Mutating an antibody Fv against a DUF4265 protein

The target was a DUF4265 domain-containing protein from Bacillales: MCFSKRYVWIEAEIWPEGLSDCKDDNTDVIVVFPDRSKWIATVFTYQNIETVRQKNIQTGECMNGAYFALSNMVLVDIISRERIEQLIDHLIKHDNFQSVFNRYPDVDAEDDENYPGGFFITEESLSSLETLAQ

The starting Fv, with each chain numbered sequentially, was: VH: EVQLVQSGAEVKKPGESLKISCKGSGYTFGNSYTGWVRQMPGKGLEWMGIIFPHFDHKRYSPSFQGQVTISADKSITTAYLQWSSLKASDTAMYYCARLLGLFDLAYWGQGTLVTVSS VL: DIVMTQTPLSSPVTLGQPASISCRSSQSLEEFFWWFFVSWLQQRPGQPPRLLIYDMDVQASGVPDRFSGSGAGTDFTLKISRVEAEDVGVYYCMQYANGLYTFGGGTKVEIK

Here is the predicted structure of the unmutated complex.
Amino acid sequence: MCFSKRYVWIEAEIWPEGLSDCKDDNTDVIVVFPDRSKWIATVFTYQNIETVRQKNIQTGECMNGAYFALSNMVLVDIISRERIEQLIDHLIKHDNFQSVFNRYPDVDAEDDENYPGGFFITEESLSSLETLAQ
Amino acid sequence: EVQLVQSGAEVKKPGESLKISCKGSGYTFGNSYTGWVRQMPGKGLEWMGIIFPHFDHKRYSPSFQGQVTISADKSITTAYLQWSSLKASDTAMYYCARLLGLFDLAYWGQGTLVTVSS
Amino acid sequence: DIVMTQTPLSSPVTLGQPASISCRSSQSLEEFFWWFFVSWLQQRPGQPPRLLIYDMDVQASGVPDRFSGSGAGTDFTLKISRVEAEDVGVYYCMQYANGLYTFGGGTKVEIK
């Protein structure tokens, strides 16, 4: 199924100075579909993973930089609207979108882990995603 | 329970600096956006900016860019709004809010009244 | 910048009667996804604002069923089906479609 109708919201586009470096940064990305479902992932550049690791070494976070883990994370070579939209369309075409993007919850943030990591796929949202992927 | 507790009311003179605080609890502070909203006496709400503390990502409304500084300290789950040189026109109520995701102002602090007068 | 224009500025209402608050954006908020960008806040006298409605028509947790949102294109509406004394306050629409968060000017609901 063709998903030519989707809205892609990119956090980095609302920053007044933009990305500090499109090859070394990260941003949240939300995809909105006509069924009103919202899906979120955090997009990192490969270079930004090393930058975060070096920061964690200095601060002692993540066992002094010994690891880095984040749910709903995806890596790209560069952060741009063009690359992010290409990524999204590729994932949809190959039935991988749901394995990378998590359902952005409609409930209040009463769960202290619900953003950006809080999510549950309901039967209704799964059915809608399957329809879009057809 | 999500709570945002703001620092107390301030009375200042023009030209003085000020830093007010918003302490969040009951959620993962570093992984939530905190925003600041101004309400001048008898007026409506004005969006000032947001911060995502984990990556120190911040965005300002064009009206407030260069006028205030938004910052956060994850170790004490506290966001800040700061002026280097206050003006009388900065007299207002200032609210912090935790965004639900990137868009919805779901949880609000009690407000900090800032009065700037000669 | 997108400007959100609210009408009326004041809405005196008899208890138990409906109230309707309008908000108009200066630009379309996306032809297909306009609902995604609109929310409504309530500010009771002396209190901070409270989220009522998000995604144009989804009630926030703990919000009574008498509050409903609707709209299309540039025109959005908050309705209170039966106004109660606790509904007194100022209501604001808000949008974030262009990456900037802007509020309407507010509508005061009061009991006459």
């Amino acid at each position: 199924m063709c998903f030519s109708k989707r809205y892609v919201w990119i956090e980095a586009e609302i920053w007044p100075e933009g990305l500090s470096d499109c090859k070394d940064d990260n941003t949240d990305v939300i995809v909105v579909f006509p069924d009103r479902s919202k899906w979120i992932a955090t997009v990192f550049t490969y270079q930004n993973i090393e930058t975060v690791r070096q920061k964690n070494i200095q601060t002692g976070e993540c066992m002094n930089g010994a690891y880095f883990a984040l749910s709903n994370m995806v890596l790209v070579d560069i952060i741009s609207r063009e690359r992010i939209e290409q990524l999204i369309d590729h994932l949809i075409k190959h039935d991988n979108f749901q394995s990378v993007f998590n359902r952005y919850p409609d409930v209040d943030a009463e769960d202290d882990e619900n953003y950006p990591g809080g999510f549950f796929i309901t039967e209704e949202s799964l059915s809608s995603l399957e329809t879009l992927a057809q | 329970e999500v709570q945002l507790v703001q620092s107390g009311a301030e009375v200042k003179k023009p030209g003085e600096s000020l830093k007010i605080s918003c302490k969040g609890s009951g959620y993962t502070f570093g992984n939530s956006y905190t925003g600041w909203v101004r309400q001048m006496p008898g007026k409506g709400l004005e969006w000032m900016g947001i911060i995502f503390p984990h990556f120190d990502h911040k965005r300002y409304s064009p009206s407030f860019q260069g006028q205030v500084t938004i910052s956060a300290d994850k170790s004490i789950t506290t966001a800040y709004l700061q002026w280097s040189s206050l003006k009388a026109s900065d007299t207002a109520m200032y609210y912090c809010a935790r965004l639900l995701g990137l868009f919805d102002l779901a949880y609000w602090g009690q407000g900090t009244l800032v009065t700037v007068s000669s | 910048d997108i400007v959100m224009t609210q009408t009326p500025l004041s809405s005196p209402v008899t208890l138990g009667q409906p109230a309707s608050i309008s908000c108009r954006s200066s630009q379309s908020l996306e032809e297909f996804f306009w609902w995604f960008f609109v929310s409504w806040l309530q500010q009771r006298p002396g209190q901070p604002p409270r989220l009522l409605i998000y995604d144009m028509d989804v009630q926030a947790s703990g919000v009574p069923d008498r509050f409903s949102g609707s709209g299309a294109g540039t025109d959005f509406t908050l309705k209170i089906s039966r106004v109660e004394a606790e509904d007194v306050g100022v209501y604001y629409c808000m949008q974030y479609a262009n990456g900037l968060y802007t509020f309407g000017g507010g509508t005061k609901v009061e009991i006459k």

Every structure and outcome here was predicted, and none was measured.

The first candidate changed Y to D at heavy position 107, which grazed target D108 and A109, and G to A at light position 99, which grazed target I14. It scored level with the starting design, which remained the template. The pose shifted, heavy D107 made no steady contact, and light A99 still only brushed the target. Both positions were probably too peripheral to matter much here.

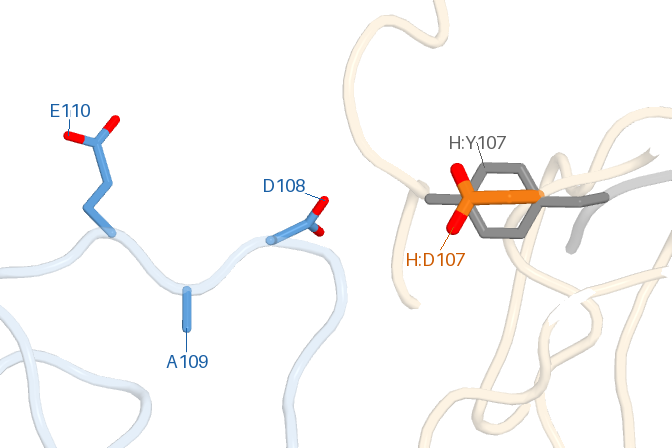
Heavy Y to D at 107 is shown with target D108 and A109 (old side chain gray, new orange, target blue). Throughout, dashed lines are the polar contacts of just the one model drawn; a bond that most other predictions lack is treated as absent in the text.

Next came F to L at light position 36, which lay against target Y7, V32 and K38. Predicted affinity rose, and this became the template. Leucine kept those partners in a shifted pose, although heavy L102 lost a backbone hydrogen bond to target Y104. The smaller hydrophobic side chain may have fitted this strand surface more easily.

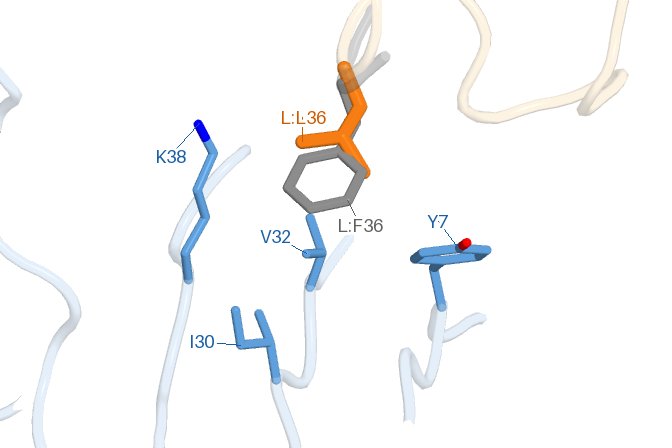
Light F to L at 36 is shown with target Y7, V32 and K38.

The third candidate paired E to Y at light position 30, which touched target Y7, with Y to L at light framework position 54, which touched target V107. It scored below the template. Light Y30 kept its partner, but light L54 and heavy D104 both lost target V107, suggesting that leucine lacked the reach to support that patch.

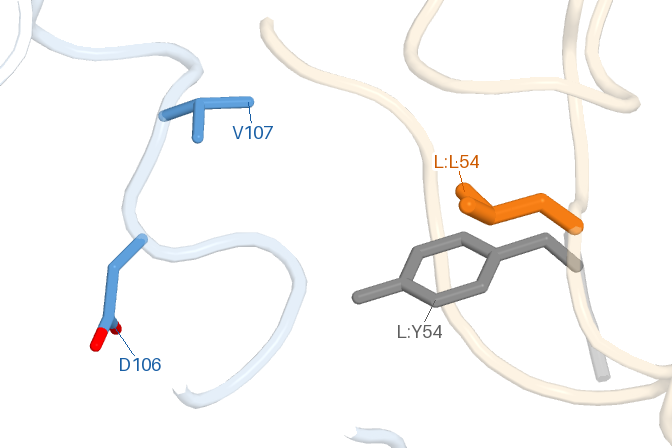
Light Y to L at 54 is shown with target D106 and V107.

Heavy position 50, resting on target W15, was then mutated from I to M. The mutation was predicted to be harmless but was not kept. Methionine left the tryptophan and only skimmed target I14, so the original contact apparently contributed little.

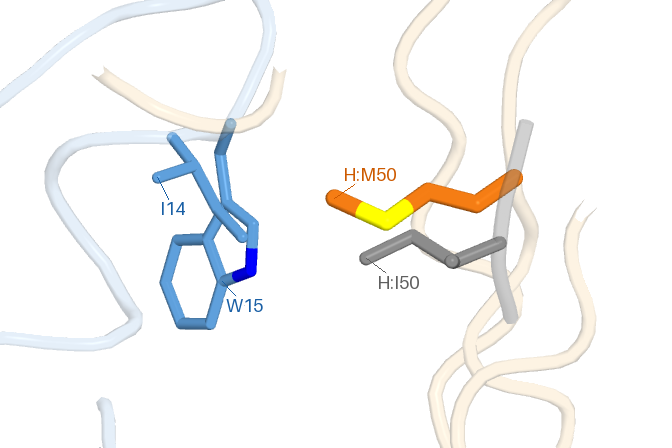
Heavy I to M at 50 is shown with target I14 and W15.

The fifth candidate combined L to F at heavy position 100, against target V107, with W to L at light position 35, against target V32 and R36. Predicted affinity fell. Heavy F100 added target Y104 and P105, but light L35 lost its partners and the pose moved. Removing the broad tryptophan ring may have cost more than the phenylalanine supplied, though neither mutation was tested alone.

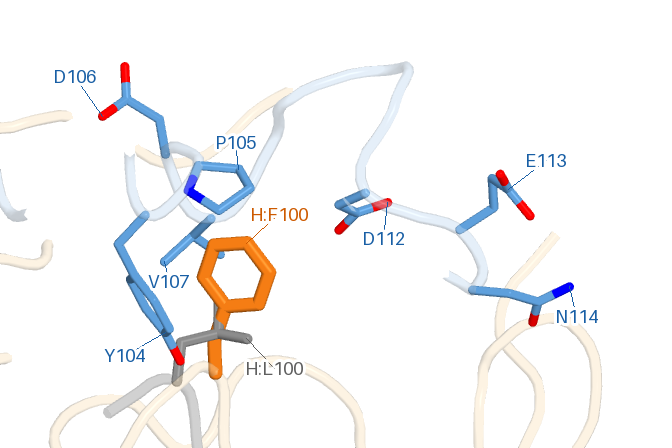
Heavy L to F at 100 is shown with target Y104, P105 and V107.

Two heavy mutations followed: S to Y at position 32, which grazed target N114, and G to F at position 101, whose backbone hydrogen-bonded to target Y104. The pair was computed to be favorable and entered the template. Heavy F101 kept that bond and nestled among target W9, D28, I30, I40, Y104 and Y115, while heavy Y32 found no steady partner. Filling a largely hydrophobic site where glycine offered no side chain was the likely benefit, although the two effects were not separated.

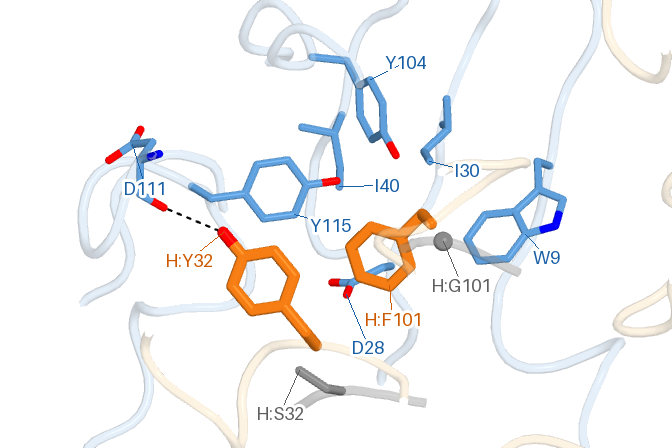
Heavy G to F at 101 and S to Y at 32 are shown with target W9, I30 and Y104.

The seventh candidate changed F to N at heavy position 55, F to Y at light 33 and F to L at light 37. The first had touched target F120, the second target K5 to Y7 and V32 to P34, and the third target Y7. Predicted affinity was far lower. In an altered pose, light Y33 retained only target Y7, light L37 disengaged, and heavy N55 made glancing contacts. Perhaps the snug site around light 33 could not accommodate a hydroxyl, but any of the three could have contributed.

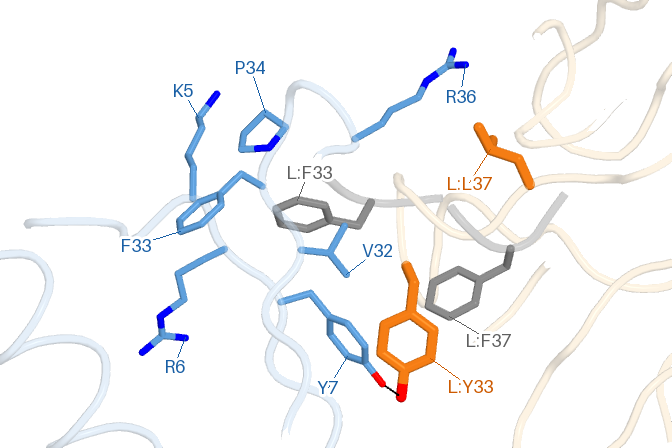
Light F to Y at 33 and F to L at 37 are shown with target Y7, V32 and P34.

At light position 57, which formed a salt bridge with target R36, D was mutated to E. This scored far below the template. The bridge survived, but heavy H54 and F55 lost target F120, and heavy L100 lost target Y104. The local contacts did not explain so large a penalty for one extra methylene.

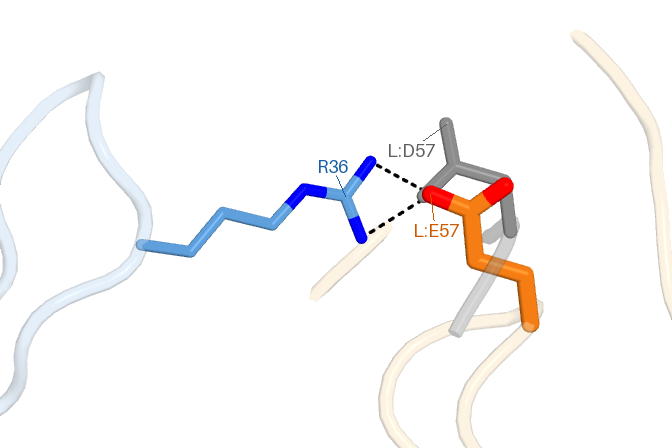
Light D to E at 57 is shown with target R36.

The ninth candidate carried F to N at heavy position 52 and H to R at heavy 57. Both original residues leaned on target W15, and the histidine also hydrogen-bonded to it. Predicted affinity hardly moved, so the template stood. Both replacements still touched the tryptophan, while heavy N52 hydrogen-bonded to target E11 and heavy R57 formed a salt bridge with target D25. These polar gains may merely have repaid the cost of shedding water.

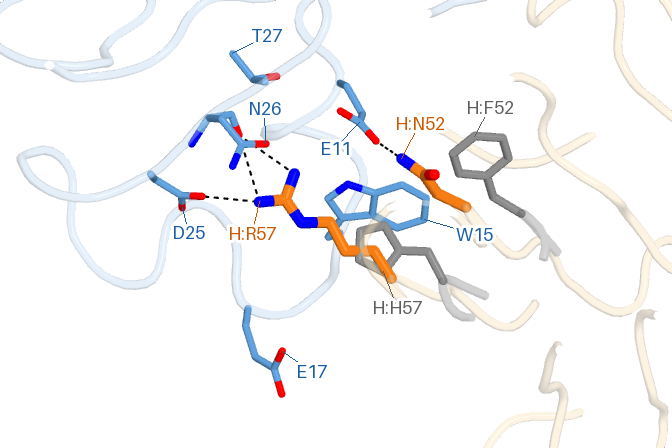
Heavy F to N at 52 and H to R at 57 are shown with target E11, W15 and D25.

Another candidate changed Y to F at heavy position 33, V to T at light 58 and Y to R at light 96. The tyrosines had hydrogen-bonded to target E11 and W9, respectively, and the valine had brushed target R36. The set was computed to be neutral and was left out. Both bonds vanished, but heavy F33 added target I14 to its contact with target W15, so packing may have compensated.

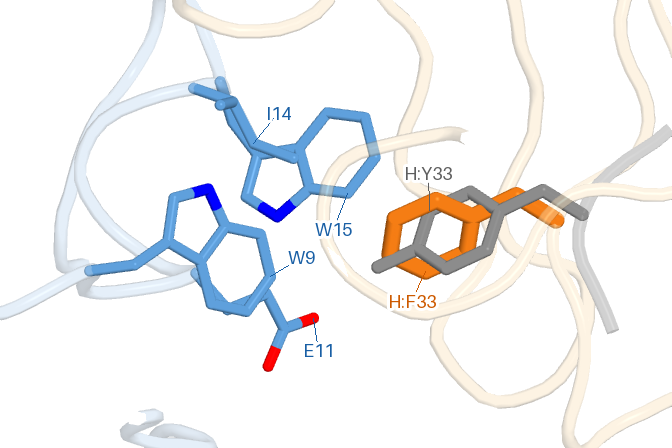
Heavy Y to F at 33 is shown with target E11, I14 and W15.

Light position 32, lying against target K5, was next mutated from F to R. This was predicted to be harmful. Arginine reached target F3 but brought its positive charge close to target K5. Repulsion plausibly outweighed the gains, which included new heavy-chain hydrogen bonds to target D111.

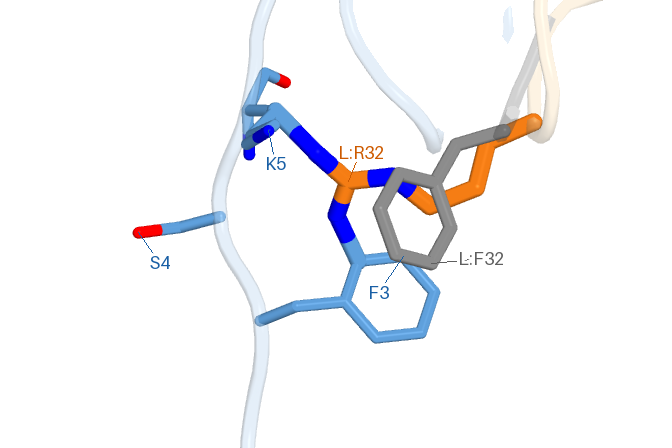
Light F to R at 32 is shown with target F3 and K5.

The twelfth candidate combined Y to K at heavy position 27, L to Y at heavy 102 and G to Y at light 99. The leucine had sat on target W9 and I30, while the others had only marginal contacts. Predicted affinity fell sharply. Heavy Y102 hydrogen-bonded to target D28 and light Y99 pressed on target I14, but the pose changed and heavy Y33 and I50 lost target W15. The added bulk may have pried the interface out of position.

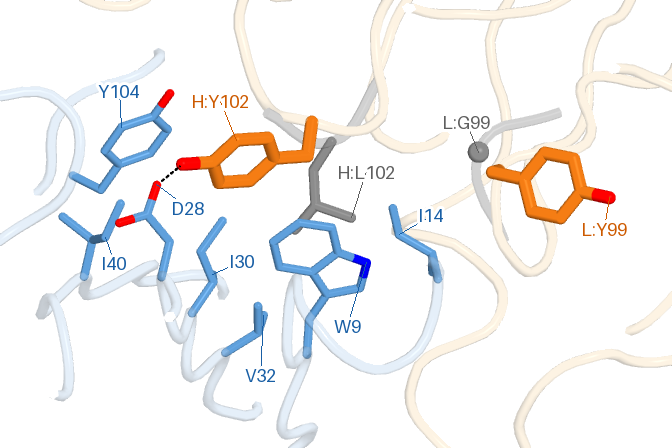
Heavy L to Y at 102 and light G to Y at 99 are shown with target W9, I14 and D28.

Heavy positions 52 and 57, both still on target W15, were then mutated from F to Y and from H to K, respectively. This candidate scored above the template and replaced it. Both residues stayed on the tryptophan, and heavy Y52 also reached target E11, although heavy Y33 lost its hydrogen bond there. A more polar ring and a positive charge may have suited the acidic surroundings, but the contacts gave no clear explanation.

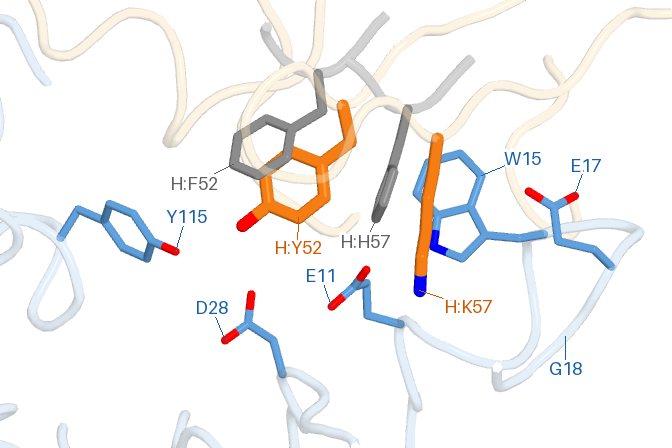
Heavy F to Y at 52 and H to K at 57 are shown with target E11, W15 and E17.

The fourteenth candidate changed G to D at heavy position 26, beside target E110 and D111; L to N at heavy 102, on target W9 and I30; and Y to F at light 54, on target V107. It was computed to be unfavorable. The pose shifted, and light F54 held its contact while neither new heavy residue engaged. Asparagine probably suited the hydrophobic patch poorly, and aspartate may have been repelled by the nearby acids.

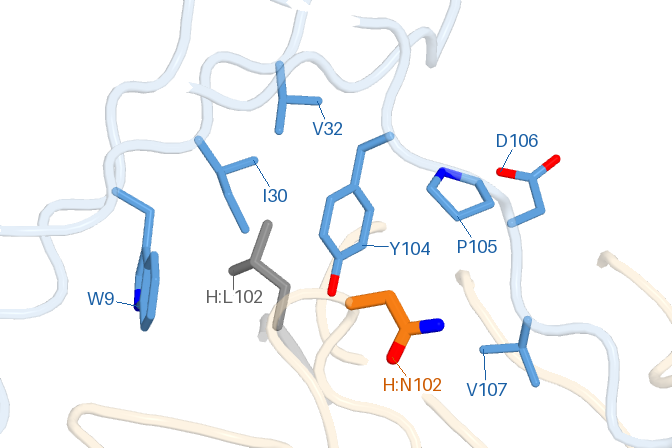
Heavy L to N at 102 is shown with target W9 and I30.

Next, F to W at light position 33, set among target R6, Y7 and V32 to P34, accompanied V to R at light 58, which grazed target R36. Predicted affinity was lower. Tryptophan kept the same partners, while arginine formed a salt bridge with target D106 but also approached the like-charged target R36. Either bulk or repulsion could have caused the accompanying shift in pose and loss of heavy-chain contacts.

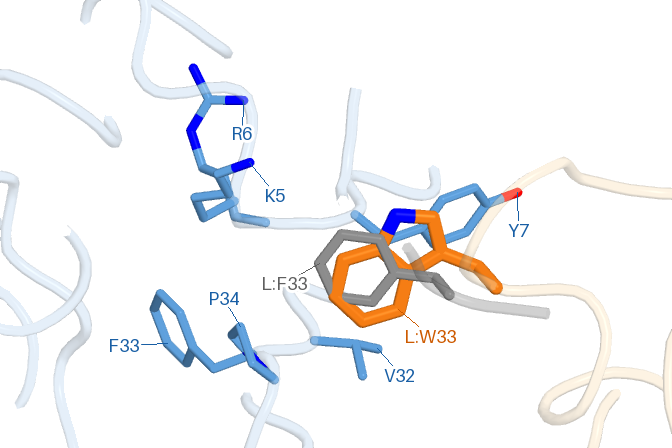
Light F to W at 33 is shown with target R6, Y7 and V32 to P34.

The sixteenth candidate carried three heavy mutations: H to R at position 54, F to K at 55 and L to R at 100. The first two positions had only brushed target F120 and N26, respectively, and the third had rested on target Y104, P105 and Y115. Predicted affinity rose, and all three were kept. Heavy R54 formed a salt bridge with target D28, heavy K55 formed one with target E11, and both hydrogen-bonded to target N26. Heavy R100 retained only target Y104. Matching the acidic patch with positive charges was the likeliest benefit, though no mutation was isolated.

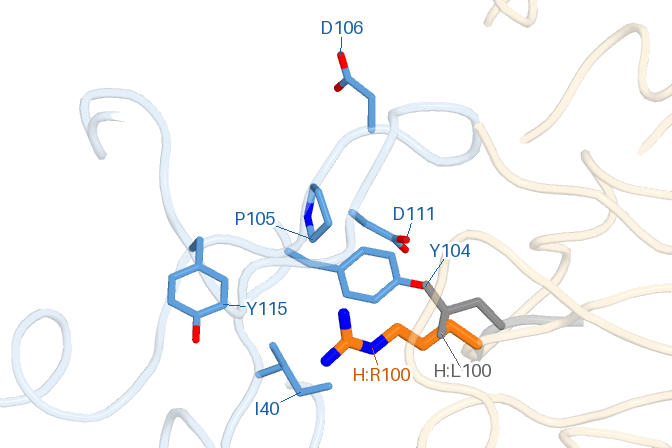
Heavy L to R at 100 is shown with target Y104, P105 and Y115.

This candidate was the best overall, with predicted affinity far higher than at the start. It carried light L36 and heavy Y32, Y52, R54, K55, K57, R100 and F101.

Its sequence was: VH: EVQLVQSGAEVKKPGESLKISCKGSGYTFGNYYTGWVRQMPGKGLEWMGIIYPRKDKKRYSPSFQGQVTISADKSITTAYLQWSSLKASDTAMYYCARLRFLFDLAYWGQGTLVTVSS VL: DIVMTQTPLSSPVTLGQPASISCRSSQSLEEFFWWLFVSWLQQRPGQPPRLLIYDMDVQASGVPDRFSGSGAGTDFTLKISRVEAEDVGVYYCMQYANGLYTFGGGTKVEIK

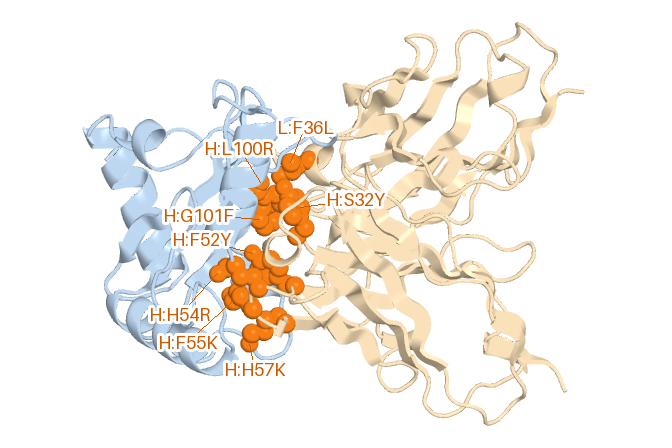
The final complex is shown with the target pale blue, the binder pale orange and the mutated side chains as orange spheres.

The predictions favored hydrophobic side chains over target W9 and I30, with phenylalanine at heavy 101 and leucine at heavy 102. Around target Y7 and V32, they favored light F33, W35 and F37 beside the smaller L36. They also favored an aromatic ring at heavy 52 against target W15, with basic residues at heavy 54, 55 and 57 facing target D28, E11 and E17. The charges ran the other way at light D55 and D57, which paired with target K38 and R36.

The clearest things to avoid, each computed alone, were a longer acid at light 57 and arginine at light 32, beside target K5. Combined mutations also argued, less directly, against replacing light F33 or heavy L102, and against trading the rings at light 35 and 54 for leucine. Added contacts were no guarantee of higher predicted affinity, especially when others were lost elsewhere.